# Fitting a minibinder to a helical face of a DNA packaging protein

A protein surface that mixes hydrocarbon with charge makes two demands on a partner. Its nonpolar groups must be covered closely enough to exclude water, while its charged groups must stay hydrated or find new polar partners. The site considered here, on a DNA packaging protein, posed this problem with leucine, methionine, proline and tyrosine set among lysines and acidic residues.

Target sequence: MSLEEIKLWLRIDYSFEDDLIEGLIQSAKSELLLSGVPDYDKDDLEYPLFCTAIKYIIARDYESRGYSNDQSRSKVFNEKGLQKMILKLKKW

Starting minibinder, 72 residues: NNESDDVYYDAIIEAVKTMPGFSDELKQLLKEFVKAKKAGDEDKADEILSKIFQIAKDNPKIMKFLANLLLP

The two are predicted to dock like this:
């Protein structure tokens, strides 16, 4: 999954946050690995859902960083939805 | 505030776009399954699930993956 793919999904068309977004990609992968999710590759059946989980985490963390002044967005990030994805992605 | 199933089903819809080795028919059935589950139409969801498993029946790896993905 690429920086450009994440930017398209977040609807970002500028580049001054590219380093931030790269950091969020690495942070999301680390969070999943520590949660027991293998580092799936493009040949694995789980890869599309794995990529979706990464995108979900990036959006959560990107929104949280940009949020601080906008309470209307409700901080109800659905952690249970993320945990369900993790449960289905974990092996063992 | 408890939208965990909707988030999960939306994730399946997104993931289905790039599932490797899945026919267009299987991808469409997965989308319809998710639609039925979100609508609460359990009879329709079960009907679609049977079609999904009929397609996957000869591939144990795909069958196991789909059972894990789609069953409680």
């Amino acid at each position: 999954m690429s920086l450009e793919e994440i930017k398209l999904w977040l609807r970002i068309d500028y580049s001054f946050e590219d380093d931030l977004i790269e950091g969020l990609i690495q942070s999301a992968k680390s969070e999943l690995l520590l949660s027991g999710v293998p580092d799936y590759d493009k040949d694995d059946l789980e890869y599309p859902l794995f990529c979706t989980a990464i995108k979900y985490i990036i959006a959560r963390d990107y929104e949280s960083r940009g949020y601080s002044n906008d309470q209307s967005r409700s901080k109800v990030f659905n952690e249970k939805g993320l945990q369900k994805m993790i449960l289905k992605l974990k092996k063992w | 505030n408890n939208e965990s199933d909707d988030v999960y089903y939306d994730a399946i819809i997104e993931a289905v776009k790039t599932m490797p080795g899945f026919s267009d028919e299987l991808k469409q059935l997965l989308k319809e399954f998710v639609k039925a589950k979100k609508a609460g139409d359990e009879d329709k969801a079960d009907e679609i699930l049977s079609k999904i498993f009929q397609i996957a029946k000869d591939n144990p790896k795909i069958m196991k993956f789909l059972a894990n993905l789609l069953l409680p």

All structures and outcomes below were computed from predicted interfaces, and none was measured.

In the starting model, the binder's first helix lay across target residues P48, L49, Y56, N78, K80, G81, K84, M85 and K88. The following loop touched target L45, and the fourth helix reached target L45, E46 and K88. Each candidate made one replacement in the parent, meaning the best design up to that point.

## 1. G to Q at position 21

All told, the candidate with G to Q at position 21 was predicted to bind more weakly. The loop glycine had no stable contact with the target. Glutamine reached target L45, and binder M19 and L69 gained contacts with target L45 and K88, respectively, but binder P20 and K61 both left L45. The parent was kept.

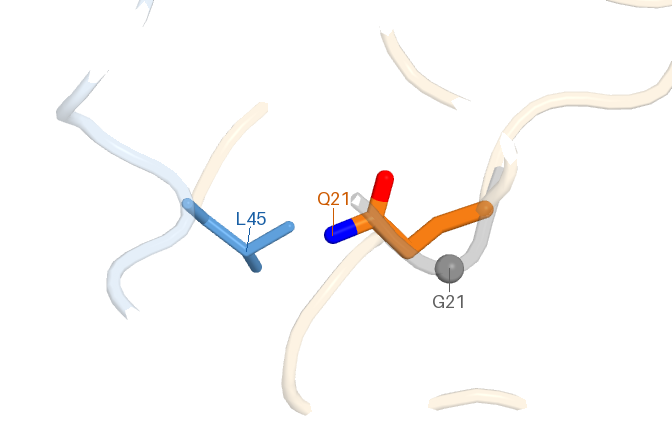
G to Q at position 21 beside target L45, with the old side chain gray, the new one orange and the target blue. Throughout, dashed lines are the polar contacts of just the one model drawn; the text goes by what most predictions agree on, which may be fewer bonds.

## 2. F to M at position 65

The mutant with F to M at position 65 was expected to bind far less avidly than the parent. In the fourth helix, phenylalanine had rested against target L45 and E46. With methionine, the complex could not be modelled reliably, suggesting that a flexible chain was a poor substitute for the broad ring.

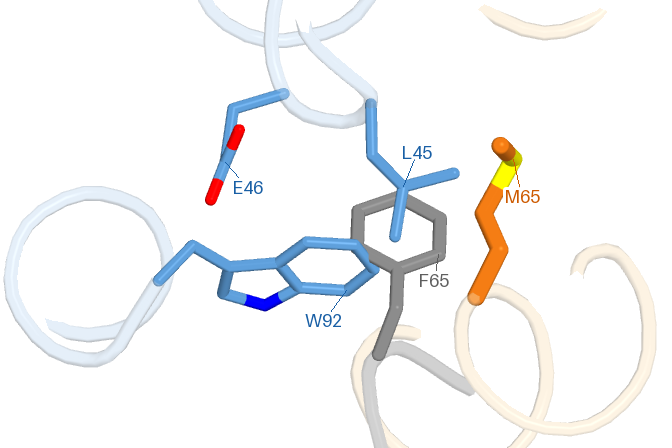
F to M at position 65, with target L45, E46 and W92.

## 3. T to D at position 18

The main effect of T to D at position 18 was to strengthen the predicted interaction. Threonine, late in the first helix, had only grazed target P48, whereas aspartate settled against it. Binder A11 also gained target Y56, and binder I62 gained target L45. The aspartate formed no salt bridge, so the benefit may have come from closer seating. This candidate became the parent.

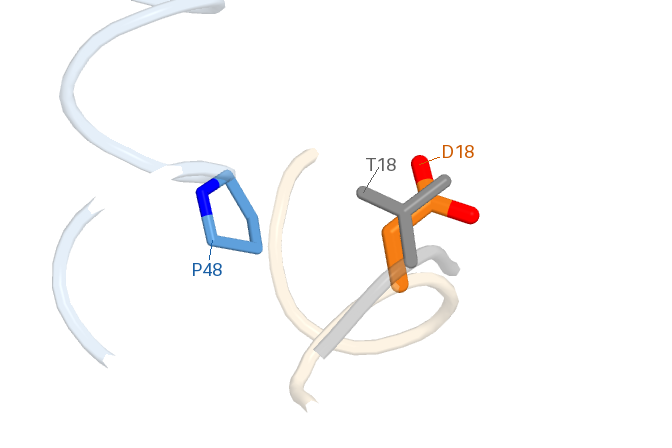
T to D at position 18, next to target P48.

## 4. G to Q at position 21

Under G to Q at position 21, now alongside D18, computed binding was much worse. Glutamine only brushed target L45. Although binder L69 gained target K88, binder D18 lost target P48 and binder P20 lost both L45 and P48. Glycine may have allowed a loop shape that glutamine could not easily adopt.

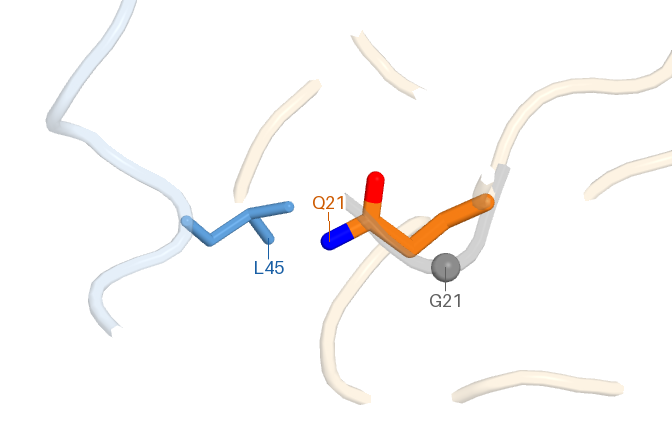
G to Q at position 21, shown with target L45.

## 5. Y to Q at position 8

Changing Y to Q at position 8 rendered the binder far less sticky in the prediction. From the first helix, tyrosine had lain against target K84, M85 and K88; the glutamine candidate had no dependable binding geometry. Methionine and the hydrocarbon stems of lysines offer a nonpolar surface, which probably suited an amide poorly.

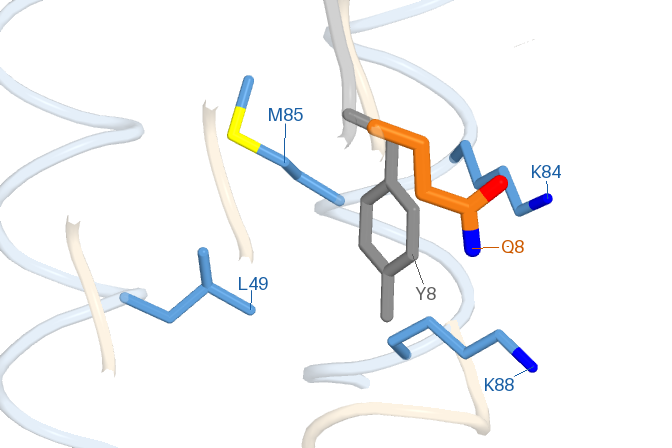
Y to Q at position 8, overlaid on the parent's pose, with target L49, K84, M85 and K88.

## 6. A to Q at position 11

Set against the parent, A to Q at position 11 came out far worse in predicted binding. This first-helix alanine had touched target Y56 and M85. Glutamine kept M85 but exchanged Y56 for T52, while binder V7 lost target G81 and binder I62 lost target L45. The longer side chain may have wedged the surfaces apart.

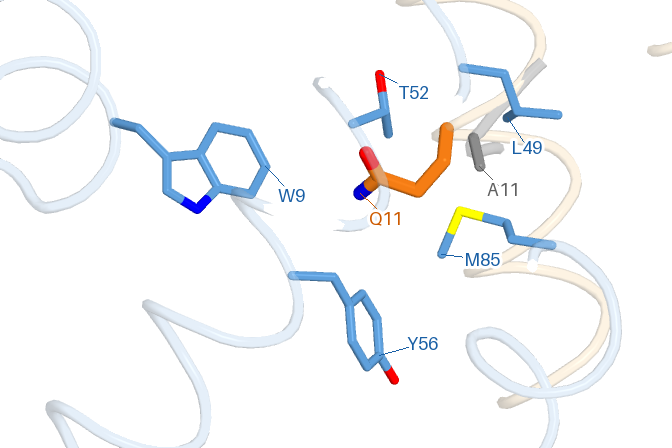
A to Q at position 11, among target W9, L49, T52, Y56 and M85.

## 7. A to N at position 15

Overall, the variant with A to N at position 15 was modelled as binding much more weakly. Alanine, a turn beyond position 11, had fitted against target P48 and L49. Asparagine retained P48 and hydrogen-bonded to target T52, but gave up L49. Binder A11 also lost target Y56 and M85, and binder M19 lost P48. The hydrogen bond apparently could not repay the lost packing.

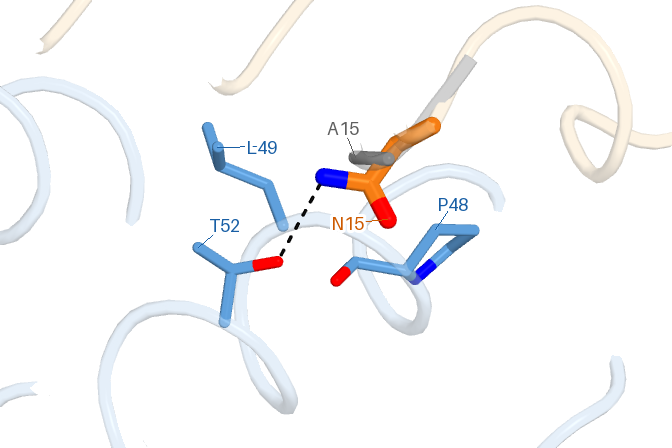
A to N at position 15, with target P48, L49 and T52.

## 8. F to V at position 65

With F to V at position 65, the binder was expected to hold the target far less tightly than the parent did. No trustworthy arrangement emerged for the complex. Valine is nonpolar, but it may have been too short to cover target L45 and E46 as the ring had.

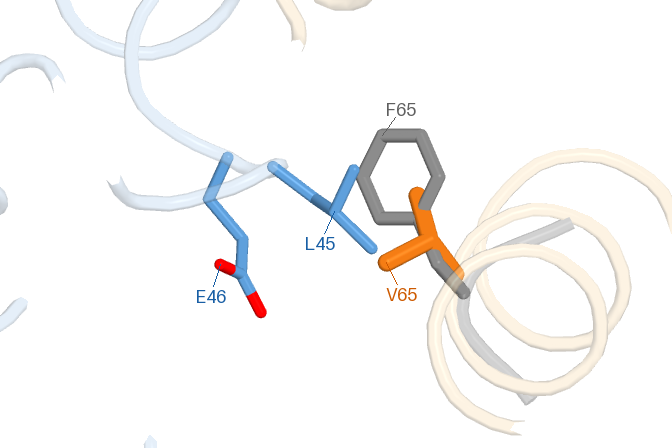
F to V at position 65, overlaid on the parent's pose, with target L45 and E46.

## 9. Y to L at position 8

The replacement of Y to L at position 8 greatly strengthened the predicted interaction. Leucine met the same target residues as tyrosine: K84, M85 and K88. Binder S4 gained K84, while binder A11 lost target Y56 and binder I62 lost target L45.

These shifts alone did not explain so large a gain. Taken with the glutamine result, it suggested that this patch preferred a compact, wholly nonpolar side chain, and leucine's readiness to form helices may also have helped. This candidate, carrying L8 and D18, became the parent.

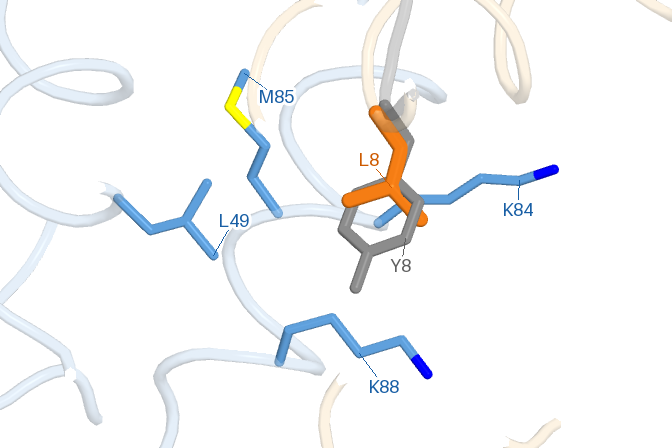
Y to L at position 8, with target L49, K84, M85 and K88.

## 10. P to E at position 60

Under P to E at position 60, computed binding was essentially unaffected. Neither residue engaged the target from this site early in the fourth helix. Binder A11 gained target T52 and binder K61 gained target L45, without evident benefit, so proline stayed.

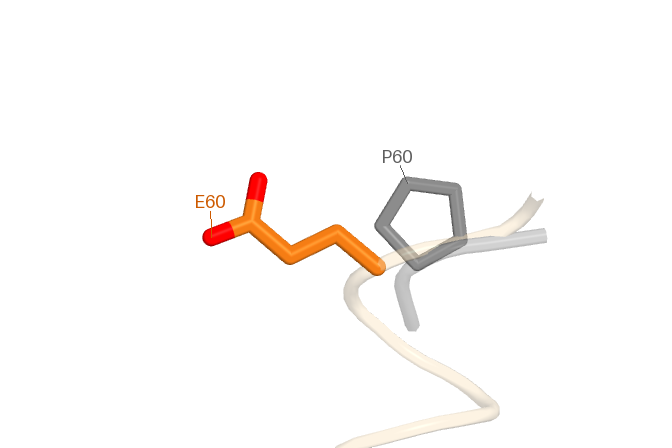
P to E at position 60, with no target residue near enough to draw.

## 11. G to Q at position 21

Introducing G to Q at position 21 into the parent with L8 and D18 loosened its predicted grip. Unlike glycine, glutamine leaned on target L45. Binder K61 also gained that contact, but binder P20 again lost it, consistent with a disturbed loop.

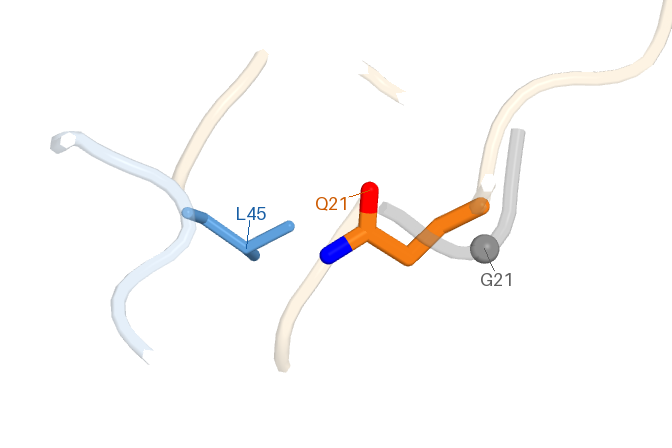
G to Q at position 21, near target L45.

## 12. K to A at position 61

Compared with the parent, K to A at position 61 gave far worse predicted binding. This fourth-helix lysine had only skimmed target L45, yet with alanine the binder could not be placed with any certainty. So slight a contact did not explain the loss.

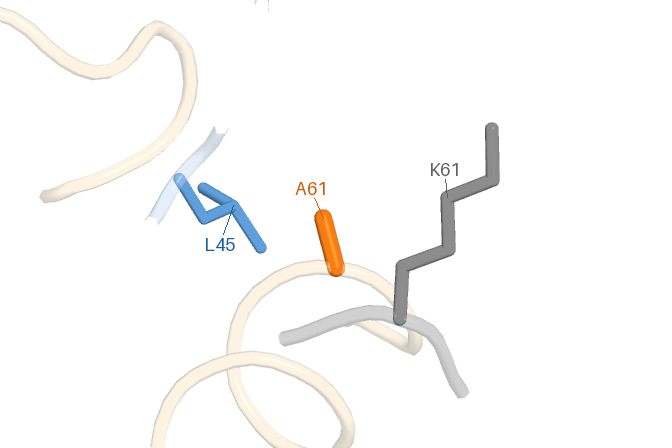
K to A at position 61, overlaid on the parent's pose, with target L45.

## 13. K to R at position 64

On balance, the candidate with K to R at position 64 was predicted to bind much as before. The replacement preserved a positive charge in the fourth helix, and neither side chain made lasting contact with the target. Binder I62 regained target L45, but the parent was retained.

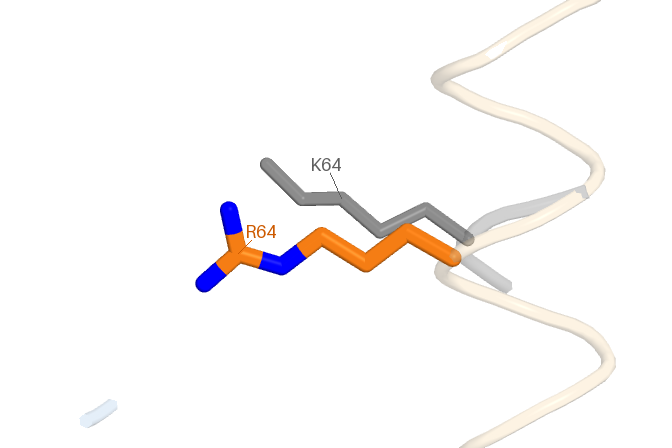
K to R at position 64, with no target residue close enough to show.

## 14. K to F at position 61

The mutant with K to F at position 61 was expected to bind far less avidly than the parent. A ring might in principle have improved on lysine's glancing contact with target L45, but no reliable complex was obtained. Added nonpolar bulk apparently did not supply what lysine had.

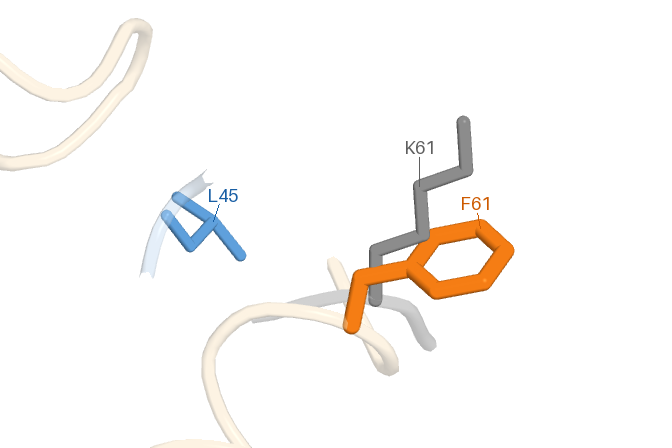
K to F at position 61, overlaid on the parent's pose, beside target L45.

## 15. A to Y at position 15

The consequence of A to Y at position 15 was a much weaker predicted interaction. Alanine had sat against target P48 and L49, and tyrosine left the binder's placement uncertain. Since asparagine had also fared badly, lack of room was the simplest inference.

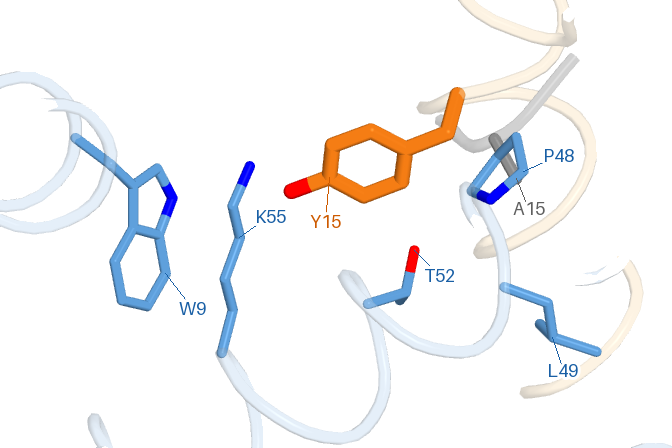
A to Y at position 15, with target W9, P48, L49, T52 and K55.

## 16. P to T at position 20

With P to T at position 20, modelled binding was about the same. The loop proline had covered target L45 and P48, whereas threonine made no persistent contact. Binder F22 came against L45, which may have compensated. The replacement was not carried forward.

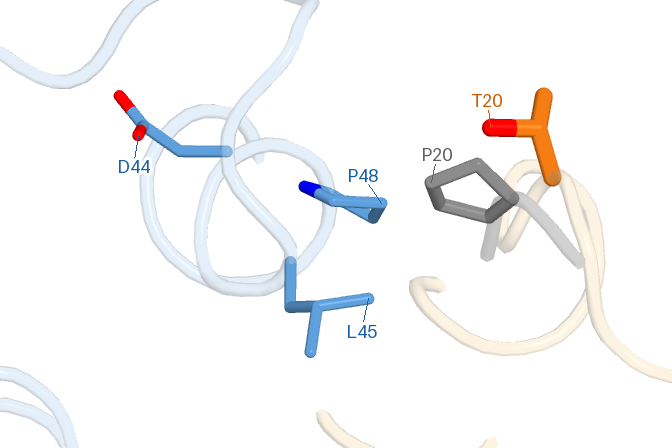
P to T at position 20, with target D44, L45 and P48.

## 17. Q to A at position 54

Changing Q to A at position 54 left the binder about as sticky in the prediction. Neither side chain at this third-helix position engaged the target. A new contact between binder A11 and target T52 made no clear difference, and the parent stood.

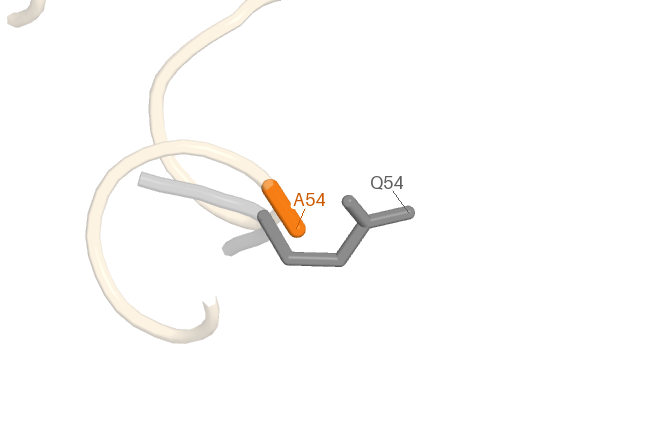
Q to A at position 54, with no target residue within drawing distance.

## 18. F to M at position 65

Relative to the parent with L8 and D18, F to M at position 65 was computed to bind far worse. This time the contacts could be read: methionine kept target L45 but lost target E46. As with valine, the likely shortcoming was less coverage than the flat ring provided.

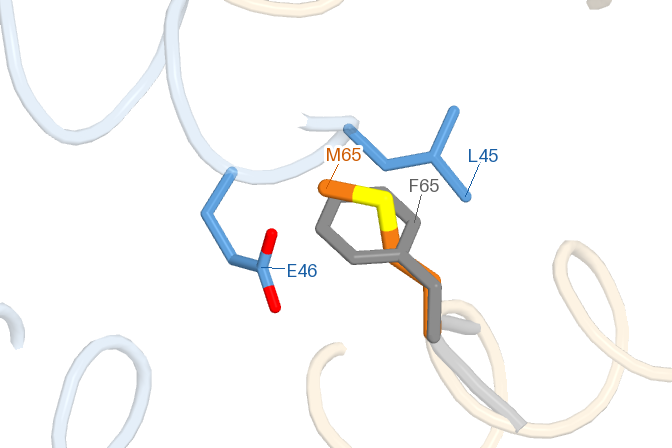
F to M at position 65, beside target L45 and E46.

## 19. K to Y at position 61

All told, the variant with K to Y at position 61 was predicted to bind much more weakly. Like alanine and phenylalanine, tyrosine yielded no convincing bound arrangement. All three removed a positive charge, which may have complemented target D44 and E46 at a distance, although the lysine's only modelled contact was a light one with target L45.

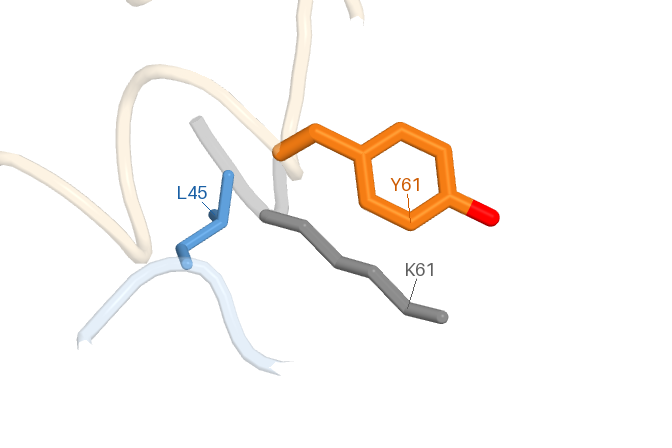
K to Y at position 61, overlaid on the parent's pose, near target L45.

## The resulting design

The best design was candidate 9, which combined T to D at position 18 with Y to L at position 8. It was predicted to bind far better than the starting design, and its interface was modelled with confidence.

Final sequence: NNESDDVLYDAIIEAVKDMPGFSDELKQLLKEFVKAKKAGDEDKADEILSKIFQIAKDNPKIMKFLANLLLP

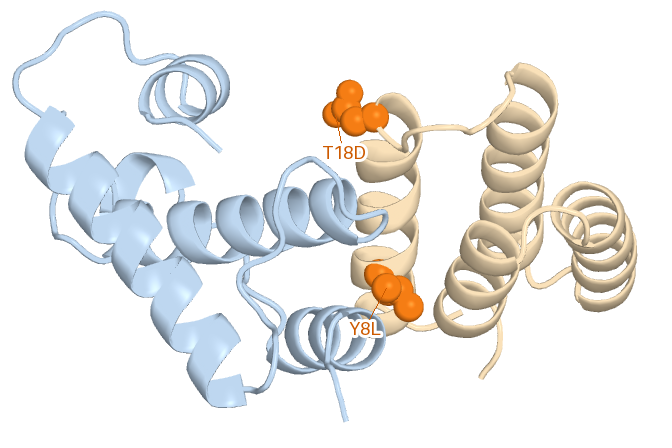
The whole final complex, with the target pale blue, the binder pale orange and the side chains that differ from the start as orange spheres.

## What the target asked of a binder

The binder's first helix carried much of the modelled interface. Its V7, L8, A11 and A15 formed a nonpolar strip over target Y56, M85, P48, L49 and their neighbours, flanked by salt bridges from binder D5 to target K84 and from binder E14 to target K55. From the fourth helix, F65 covered target L45 and E46, while binder N68, L69 and L71 made backbone hydrogen bonds to target K88.

Among the residues tried, the predictions favored nonpolar leucine at binder position 8, small alanines at 11 and 15, aspartate at 18, glycine at 21, positively charged lysine at 61 and the phenylalanine ring at 65. Positions 20, 54, 60 and 64 each tolerated the one replacement tested. The predictions argued against an amide at 8, larger side chains at 11 or 15, glutamine at 21, uncharged residues at 61 and smaller, nonaromatic side chains at 65.